Mutations in an antibody Fv modelled against exos-1

An arginine, set beside a leucine in a short loop between two strands, marked the site examined on the exosome complex component CSL4 homolog (exos-1) of Caenorhabditis elegans. All structures and effects on binding described here were computed by a predictive model, and none was measured. Residues are numbered sequentially along each chain, not by an antibody scheme.

Target: MLAETLVAPGDKVLDAIGEYRMGKGLYEANRRIFASVAGFVNVYGFRDKSDNLVQVIEVRRSEDQLDNELLPFHGAIVTAKVMAVGLRFAKCDIISIGDKVYKKRFSALLPKKKLRPLEPELSEPFKNFVRPNDYILAKVCEDAEIKDKFVLSIAEDELGVVLCRGRFGEPMQKVDWNTVVSTRTGKTEPRKMAKVPQKCTLPTQSVA

Starting Fv: VH: EVQLVQSGAEVKKPGESLKISCKASGYSFTSYWIGWVRQMPGKGLEWMGIIYPGDSDTNYAGKFKDQVTISADKSISTAYLQWSSLKASDTAMYYCARFYDNYYGYFDLWGQGTLVTVSS VL: DIQMTQSPSSLSASVGDRVTITCRASQSISSYLNWYQQKPGKAPKLLIYAASSLQSGVPSRFSGSGSGTDFTFTISSLQPEDIATYYCQQEYSTPYTFGQGTKVEIK

Backbone model:
């Protein structure tokens, strides 16, 4: 199954669409985003012709599962679930490539080194980036030393957490690219959130 | 020779402090985790916690958090396990072990153990 | 915390016997399971990692299998030097807990 965020028609999914493209199973009312069908919230990504990462949020019905024979490949943008966090690696399951959900889950590793670009960073706990049960947008990396496992990266700004839950199982809302807030308690938590490319220019600035 | 050599056996009284050591040689000390494993008399192995000496990143099992301190001195390739106030229930064999963590993880190198006896 | 339960707690077998030890995790740990041998008075020694991969220098009579929650460790032909306590350990999620151990003796 995809994301474990189950919704019914009329349930609020987001306070605002933000940088997401609105996918199927959603509608907007009073600048808020609601489910139009019963199903599971899913976020996926793909690169457009200009190499920009486009993030799509949707609600999928359980009957929309697809057979997928295409293995995850180097450079692919995948949706993965963080299953456990170890010392230097998070254990993940690859769930989908683009909008194609795998029938079989593929095991993957998210190295601590792949959480941010190669810079001299302070040693921060893994929990400031990802936690168990988070859903992430990630890139499949090439690594010749690994057998039977894919290696993921969320180092790019557009990659990272897209769906997560708080300690009471409640949905968390994105505050910014480093912070989510509990819909239940109002408390914040750090995450490495997927974000929009920094060089976007708004269409209302029509002057060249 | 790749090895971990631990400090010698200790006999202590409740309330005393103690710091035991684990000296690494023959490999890059800052490139591997060092963990501590307790074995109470006649009992099984207990994962206590672990340190990455390269950046001092530490992780403790919940029952040992705030009960012990794990540290390392990379200038002398030595890891430490430390109590501020020993209890009789701390009587055990303590092993240090190197944790290999390259996609799969396991303790591939063990110290000889340090017996700590705490009695009134 | 993931609990690891070994069975049996102890066993006694003759030289040449096939010995089987099981380890059950309280939740799925995929294949992130190690097996260690501890001979009396000695530090533990890694035998098997990733559920089924034999560590370098470990005799081929030792093997492991399983995935998810149920794992098996096998000695195909017990030797006198195999007297030890055997431990499983999960490395799926910290803390990397051990099983309670299985003591193996020769009749």

Heavy-chain Asp57→Glu, in CDR-H2, ranked better than the start and became the running best. The starting Fv could not be placed reliably on the target, whereas Glu57 formed salt bridges with target Arg88 and Lys112, possibly aided by its longer reach.

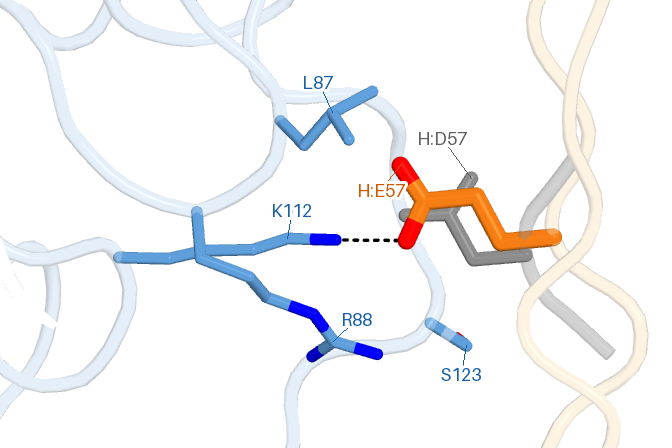
Heavy-chain Asp57→Glu, with the old side chain gray, the new one orange, and target Leu87, Arg88, Lys112 and Ser123 blue. Throughout, dashed lines are the polar contacts of just the one model drawn; only those that persist from model to model count as bonds in the text.

Heavy-chain Trp33→Tyr + Asp101→Tyr + light-chain Tyr32→Gln was predicted to be very harmful. Trp33 had rested against target Leu87 and Arg88, Asp101 had hydrogen-bonded to the Arg88 backbone, and Tyr32 had lain along target Lys91 and Lys149. With all three replaced, no dependable binding arrangement emerged.

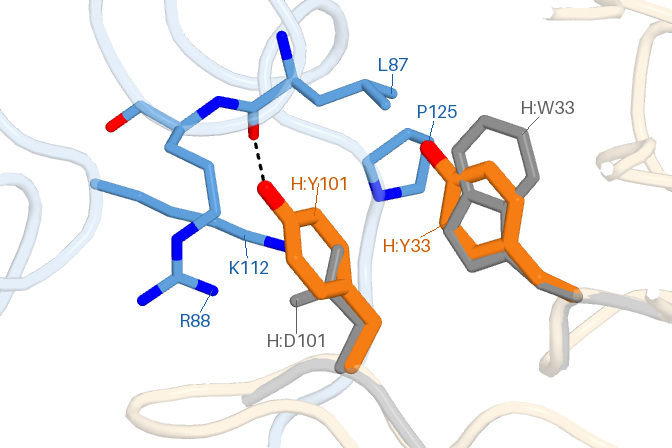
Heavy-chain Asp101→Tyr + Trp33→Tyr, with target Leu87, Arg88, Lys112 and Pro125.

With heavy-chain Ser31→Tyr + Glu57→Asp + light-chain Ser93→Asp, computed binding went up sharply, and all three mutations were kept. Asp57 bridged only to target Arg88, and neither Tyr31 nor Asp93 made a lasting contact. The Fv shifted, however: heavy-chain Tyr103 left target Phe89 and Ile146 to pack against Lys91 and form a backbone hydrogen bond with it, while heavy-chain Asp101 met Phe89. This rearrangement may explain the gain, but no single mutation could be credited.

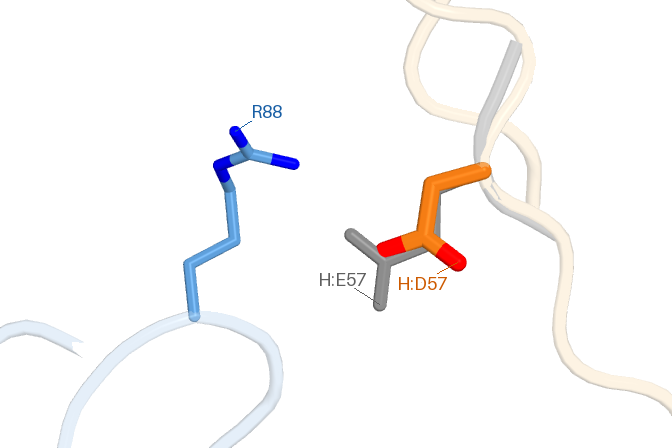
Heavy-chain Glu57→Asp beside target Arg88, with the earlier Fv superposed on the new pose.

Heavy-chain Asp101→Glu + Gly105→Asn, both in CDR-H3, ranked far worse than the running best. Asp101 had contacted target Phe89 and Gly105 had grazed Lys91, but the variant's placement was uncertain. Asparagine may have crowded a space suited to glycine.

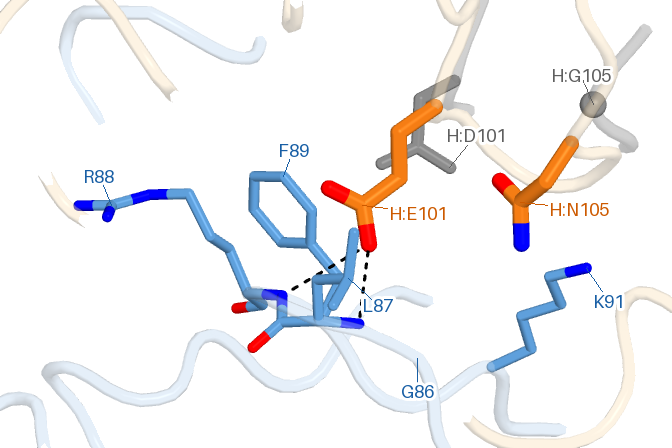
Heavy-chain Asp101→Glu + Gly105→Asn, with target Gly86 to Phe89 and Lys91.

Heavy-chain Asp101→Leu alone sent computed binding steeply down. The Fv bound differently in the model, with Leu101 against target Leu87 instead of Phe89 and backbone hydrogen bonds to Lys112 and Ser123. The earlier orientation apparently depended on a polar or acidic group here.

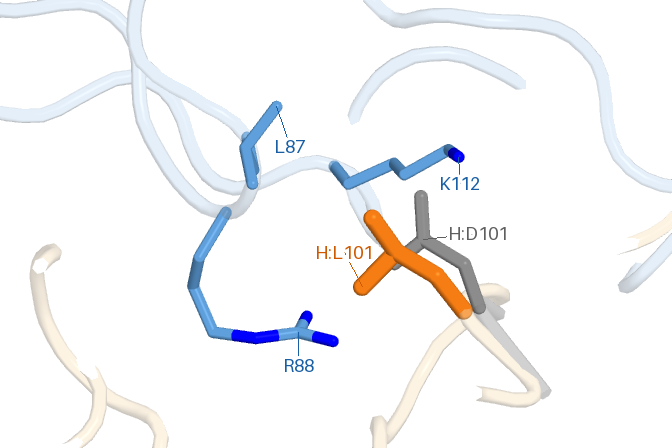
Heavy-chain Asp101→Leu, with target Leu87, Arg88 and Lys112.

Light-chain Gln55→Glu, in CDR-L2, was predicted to be strongly harmful. Gln55 had made no consistent target contact, yet the variant lacked a well-defined pose. The contacts did not explain this result.

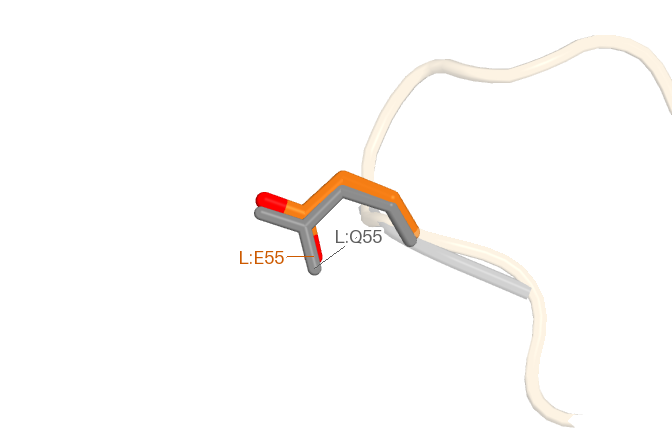
Light-chain Gln55→Glu, with no target residue near enough to draw.

Heavy-chain Tyr31→Ser + Tyr100→Thr + light-chain Ser30→Asp ranked far worse. These positions touched the target lightly at most, so the damage was probably indirect. The Fv moved, breaking the salt bridge from heavy-chain Asp57 to target Arg88 and separating heavy-chain Tyr103 from target Lys91. New backbone hydrogen bonds from light-chain Glu91 and Tyr92 to that lysine evidently did not compensate.

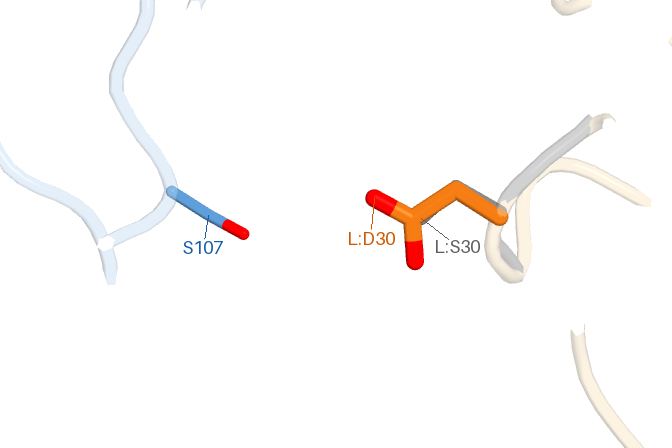
Light-chain Ser30→Asp beside target Ser107.

Heavy-chain Tyr31→Ser + Asp101→Glu was predicted to be helpful and gave the new running best. Position 31 remained without a stable contact. Where Asp101 had met only target Phe89, Glu101 also packed against Leu87 and Arg88 and hydrogen-bonded to their backbone. An extra methylene plausibly brought the carboxylate within reach of the loop's amides, suggesting that Asn105 had been the liability in the earlier Glu101 variant.

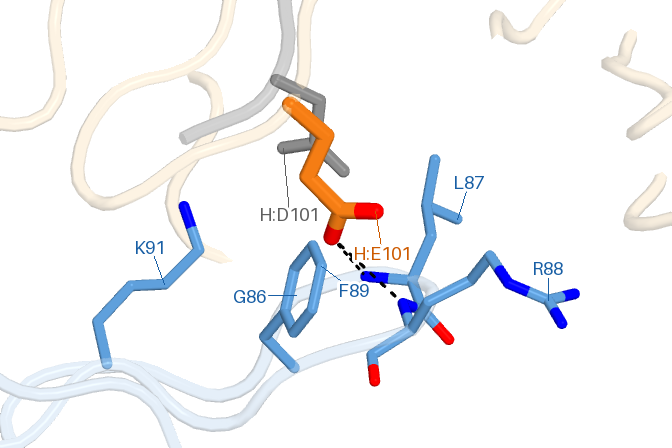
Heavy-chain Asp101→Glu, with target Gly86 to Phe89 and Lys91.

Computed binding went down with heavy-chain Trp33→Gln + Asn59→Leu + Asn102→Gln + Tyr103→Trp. Gln33 retained target Leu87 but lost Arg88, Leu59 only brushed the Leu87 that asparagine had packed against, and Gln102 gave up a hydrogen bond to target Asp148. Trp103 reached additionally to target Cys92 and Leu109 but lacked tyrosine's hydrogen bond to Asp93. Broader packing there seemed not to offset these losses.

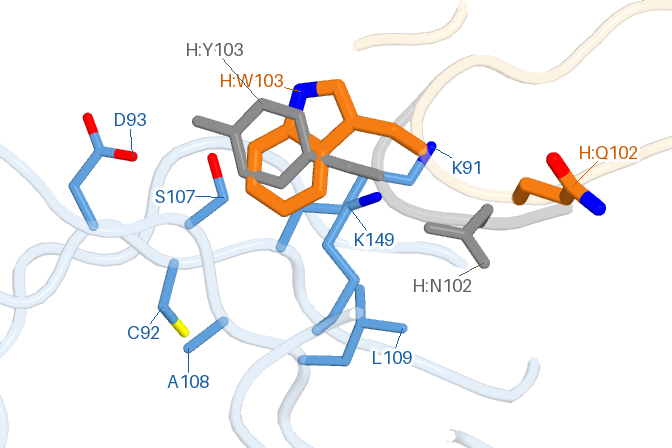
Heavy-chain Tyr103→Trp + Asn102→Gln, with target residues including Lys91, Asp93, Leu109 and Lys149.

Heavy-chain Tyr52→Gln + Glu101→Tyr + Tyr103→Arg ranked far worse, and no reliable complex was obtained. The mutations removed the ring lying against target Arg88 and the carboxylate holding the loop backbone. Arg103 also put positive charge where tyrosine had contacted target Lys91 and Lys149, a likely source of repulsion.

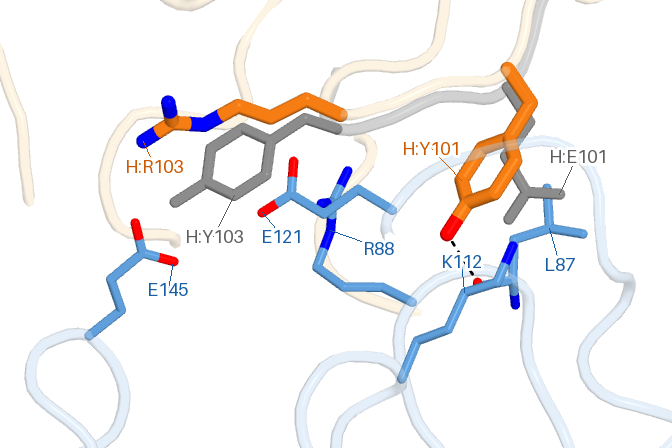
Heavy-chain Tyr103→Arg + Glu101→Tyr, with target Leu87, Arg88, Lys112, Glu121 and Glu145.

Heavy-chain Glu101→Asp + Gly105→Ser + light-chain Thr94→Tyr was predicted to be harmful. Ser105 gained a hydrogen bond to target Lys91, and Tyr94 packed more fully against Leu87. However, Asp101 no longer bonded to the loop backbone, and heavy-chain Phe99 lost Leu87, perhaps displaced by the new ring.

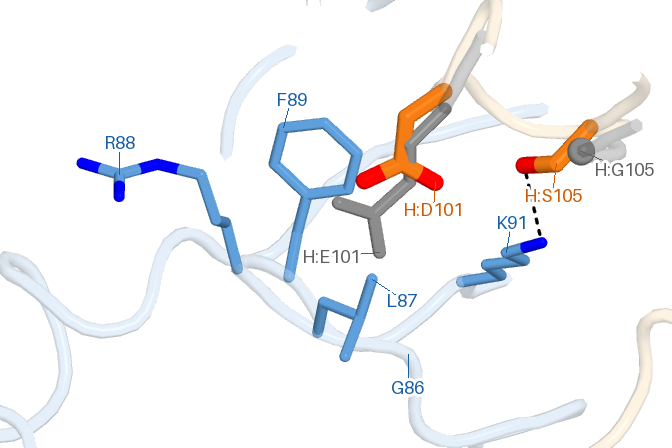
Heavy-chain Glu101→Asp + Gly105→Ser, with target Gly86 to Phe89 and Lys91.

For heavy-chain Glu101→Asp + light-chain Tyr92→Trp, computed binding went far down. Tyr92 had rested on target Ala84 and Pro132. The variant adopted another orientation, with Trp92 against target Phe89, Leu109 and Ile146, and Asp101 salt-bridged to Arg88 and Lys112. The indole may have been too large for the original niche.

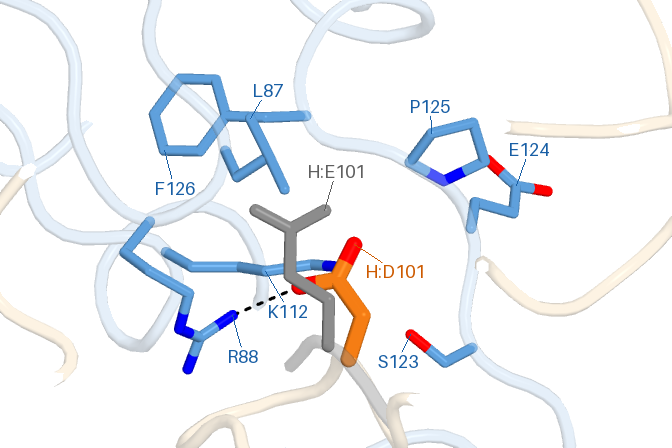
Heavy-chain Glu101→Asp, with target residues including Leu87, Arg88, Lys112 and Ser123.

Heavy-chain Glu101→Asp + Gly105→Ser + Leu109→Tyr + light-chain Ser28→Asp + Asp93→Glu ranked slightly better, and the whole set was carried forward. Asp101 again lost the backbone bonds, while Ser105 hydrogen-bonded to target Lys91, which glycine had only grazed. The other positions had no persistent target contact before or after. The small hydroxyl side chain may have offset the shorter acid, although its effect was not isolated.

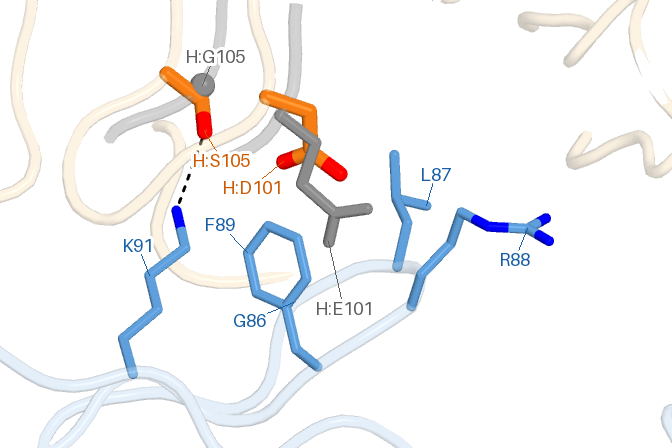
Heavy-chain Glu101→Asp + Gly105→Ser beside target Gly86 to Phe89 and Lys91.

Heavy-chain Gly54→Arg + light-chain Tyr32→Trp ranked worse than this running best. Arg54 added a salt bridge to target Glu145, and Trp32 kept tyrosine's contacts with Met83, Ala84 and Lys91. Heavy-chain Asn102 lost a backbone hydrogen bond to target Lys91, but the contacts offered no clear explanation.

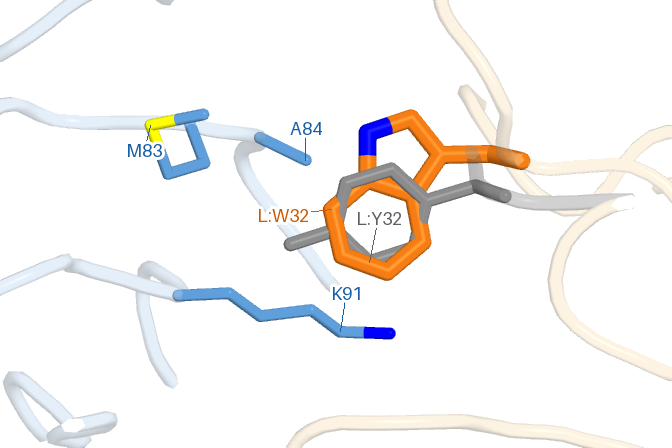
Light-chain Tyr32→Trp, with target Met83, Ala84 and Lys91.

Heavy-chain Gly35→Asn + Gly54→Arg + Asn59→Arg was predicted to be very harmful. Asn35 stayed out of steady contact, but Arg54 lay near target Arg88, and Arg59, still against Leu87, approached Lys112. Repulsion between like charges may have driven the accompanying shift, in which heavy-chain Phe99 and Asp101 lost target Leu87 and Phe89, respectively.

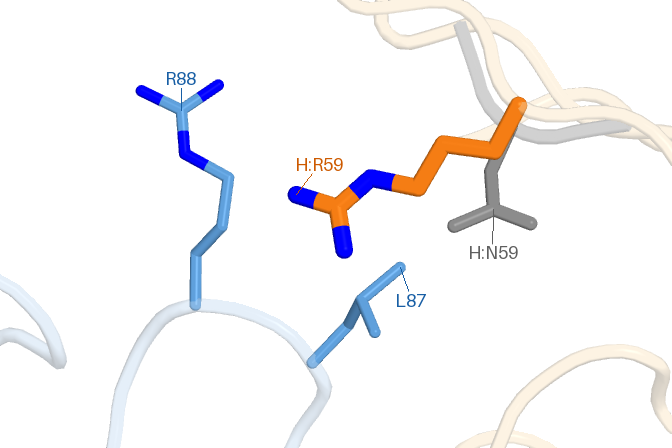
Heavy-chain Asn59→Arg beside target Leu87 and Arg88.

Heavy-chain Asp101→Glu nudged computed binding up and was kept. Glutamate again added packing and backbone hydrogen bonds at target Leu87 and Arg88, while heavy-chain Asn102 lost its backbone bond to target Lys91. This single mutation isolated a slight predicted advantage for the longer acid.

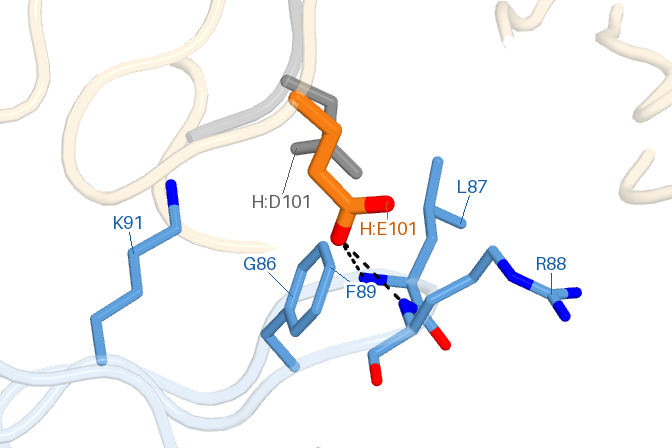
Heavy-chain Asp101→Glu beside target Gly86 to Phe89 and Lys91.

Heavy-chain Tyr52→Gln + Tyr104→Asp + light-chain Tyr96→Ser ranked far worse and could not be placed with confidence. Tyr52 had lain against target Arg88 and Tyr96 against Leu87, while Tyr104 had skimmed Lys91. Smaller polar side chains probably left the loop poorly enclosed.

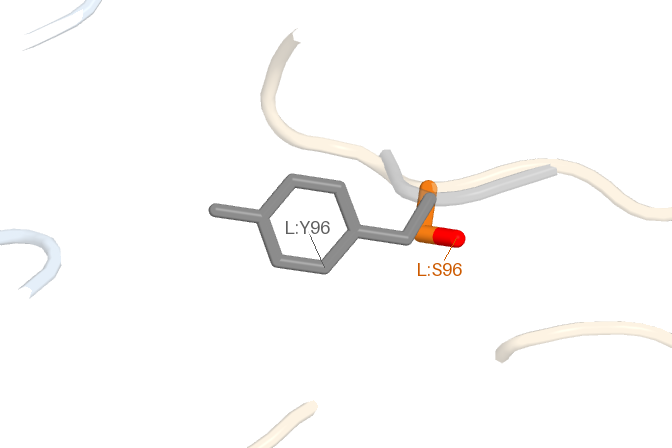
Light-chain Tyr96→Ser, with no target residue near enough to draw.

The best design overall carried heavy-chain Asp101→Glu + Gly105→Ser + Leu109→Tyr + light-chain Ser28→Asp + Ser93→Glu relative to the start. It ranked far better than the starting Fv and had a confidently predicted interface.

Final Fv: VH: EVQLVQSGAEVKKPGESLKISCKASGYSFTSYWIGWVRQMPGKGLEWMGIIYPGDSDTNYAGKFKDQVTISADKSISTAYLQWSSLKASDTAMYYCARFYENYYSYFDYWGQGTLVTVSS VL: DIQMTQSPSSLSASVGDRVTITCRASQDISSYLNWYQQKPGKAPKLLIYAASSLQSGVPSRFSGSGSGTDFTFTISSLQPEDIATYYCQQEYETPYTFGQGTKVEIK

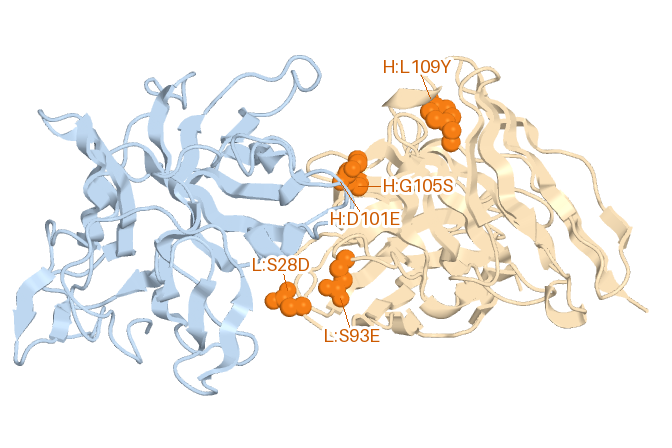
The final complex, with the target pale blue, the Fv pale orange and side chains differing from the start as orange spheres.

The predictions favored a largely aromatic enclosure for target Leu87, built from heavy-chain Trp33, Ile50, Asn59 and Phe99 and light-chain Thr94 and Tyr96. Target Arg88 was met by the rings of heavy-chain Trp33 and Tyr52 and a salt bridge from heavy-chain Asp55. An acid was favored at heavy-chain position 101, with glutamate, which reached the loop backbone, slightly ahead of aspartate.

Target Lys91 formed the other modelled anchor, with light-chain Tyr32 and heavy-chain Tyr103 alongside it, light-chain Glu91 pairing with its charge, and the small heavy-chain Ser105 supplying a hydrogen bond. Heavy-chain Asn102 and Tyr103 hydrogen-bonded to target Asp148 and Asp93, respectively, and light-chain Tyr92 covered target Ala84 and Pro132. The predictions disfavored leucine at heavy-chain 101 and glutamate at light-chain 55. On the weaker evidence of combined mutations, they also argued against adding arginines to CDR-H2, stripping aromatic rings from around the loop, and enlarging the contacting tyrosines to tryptophan.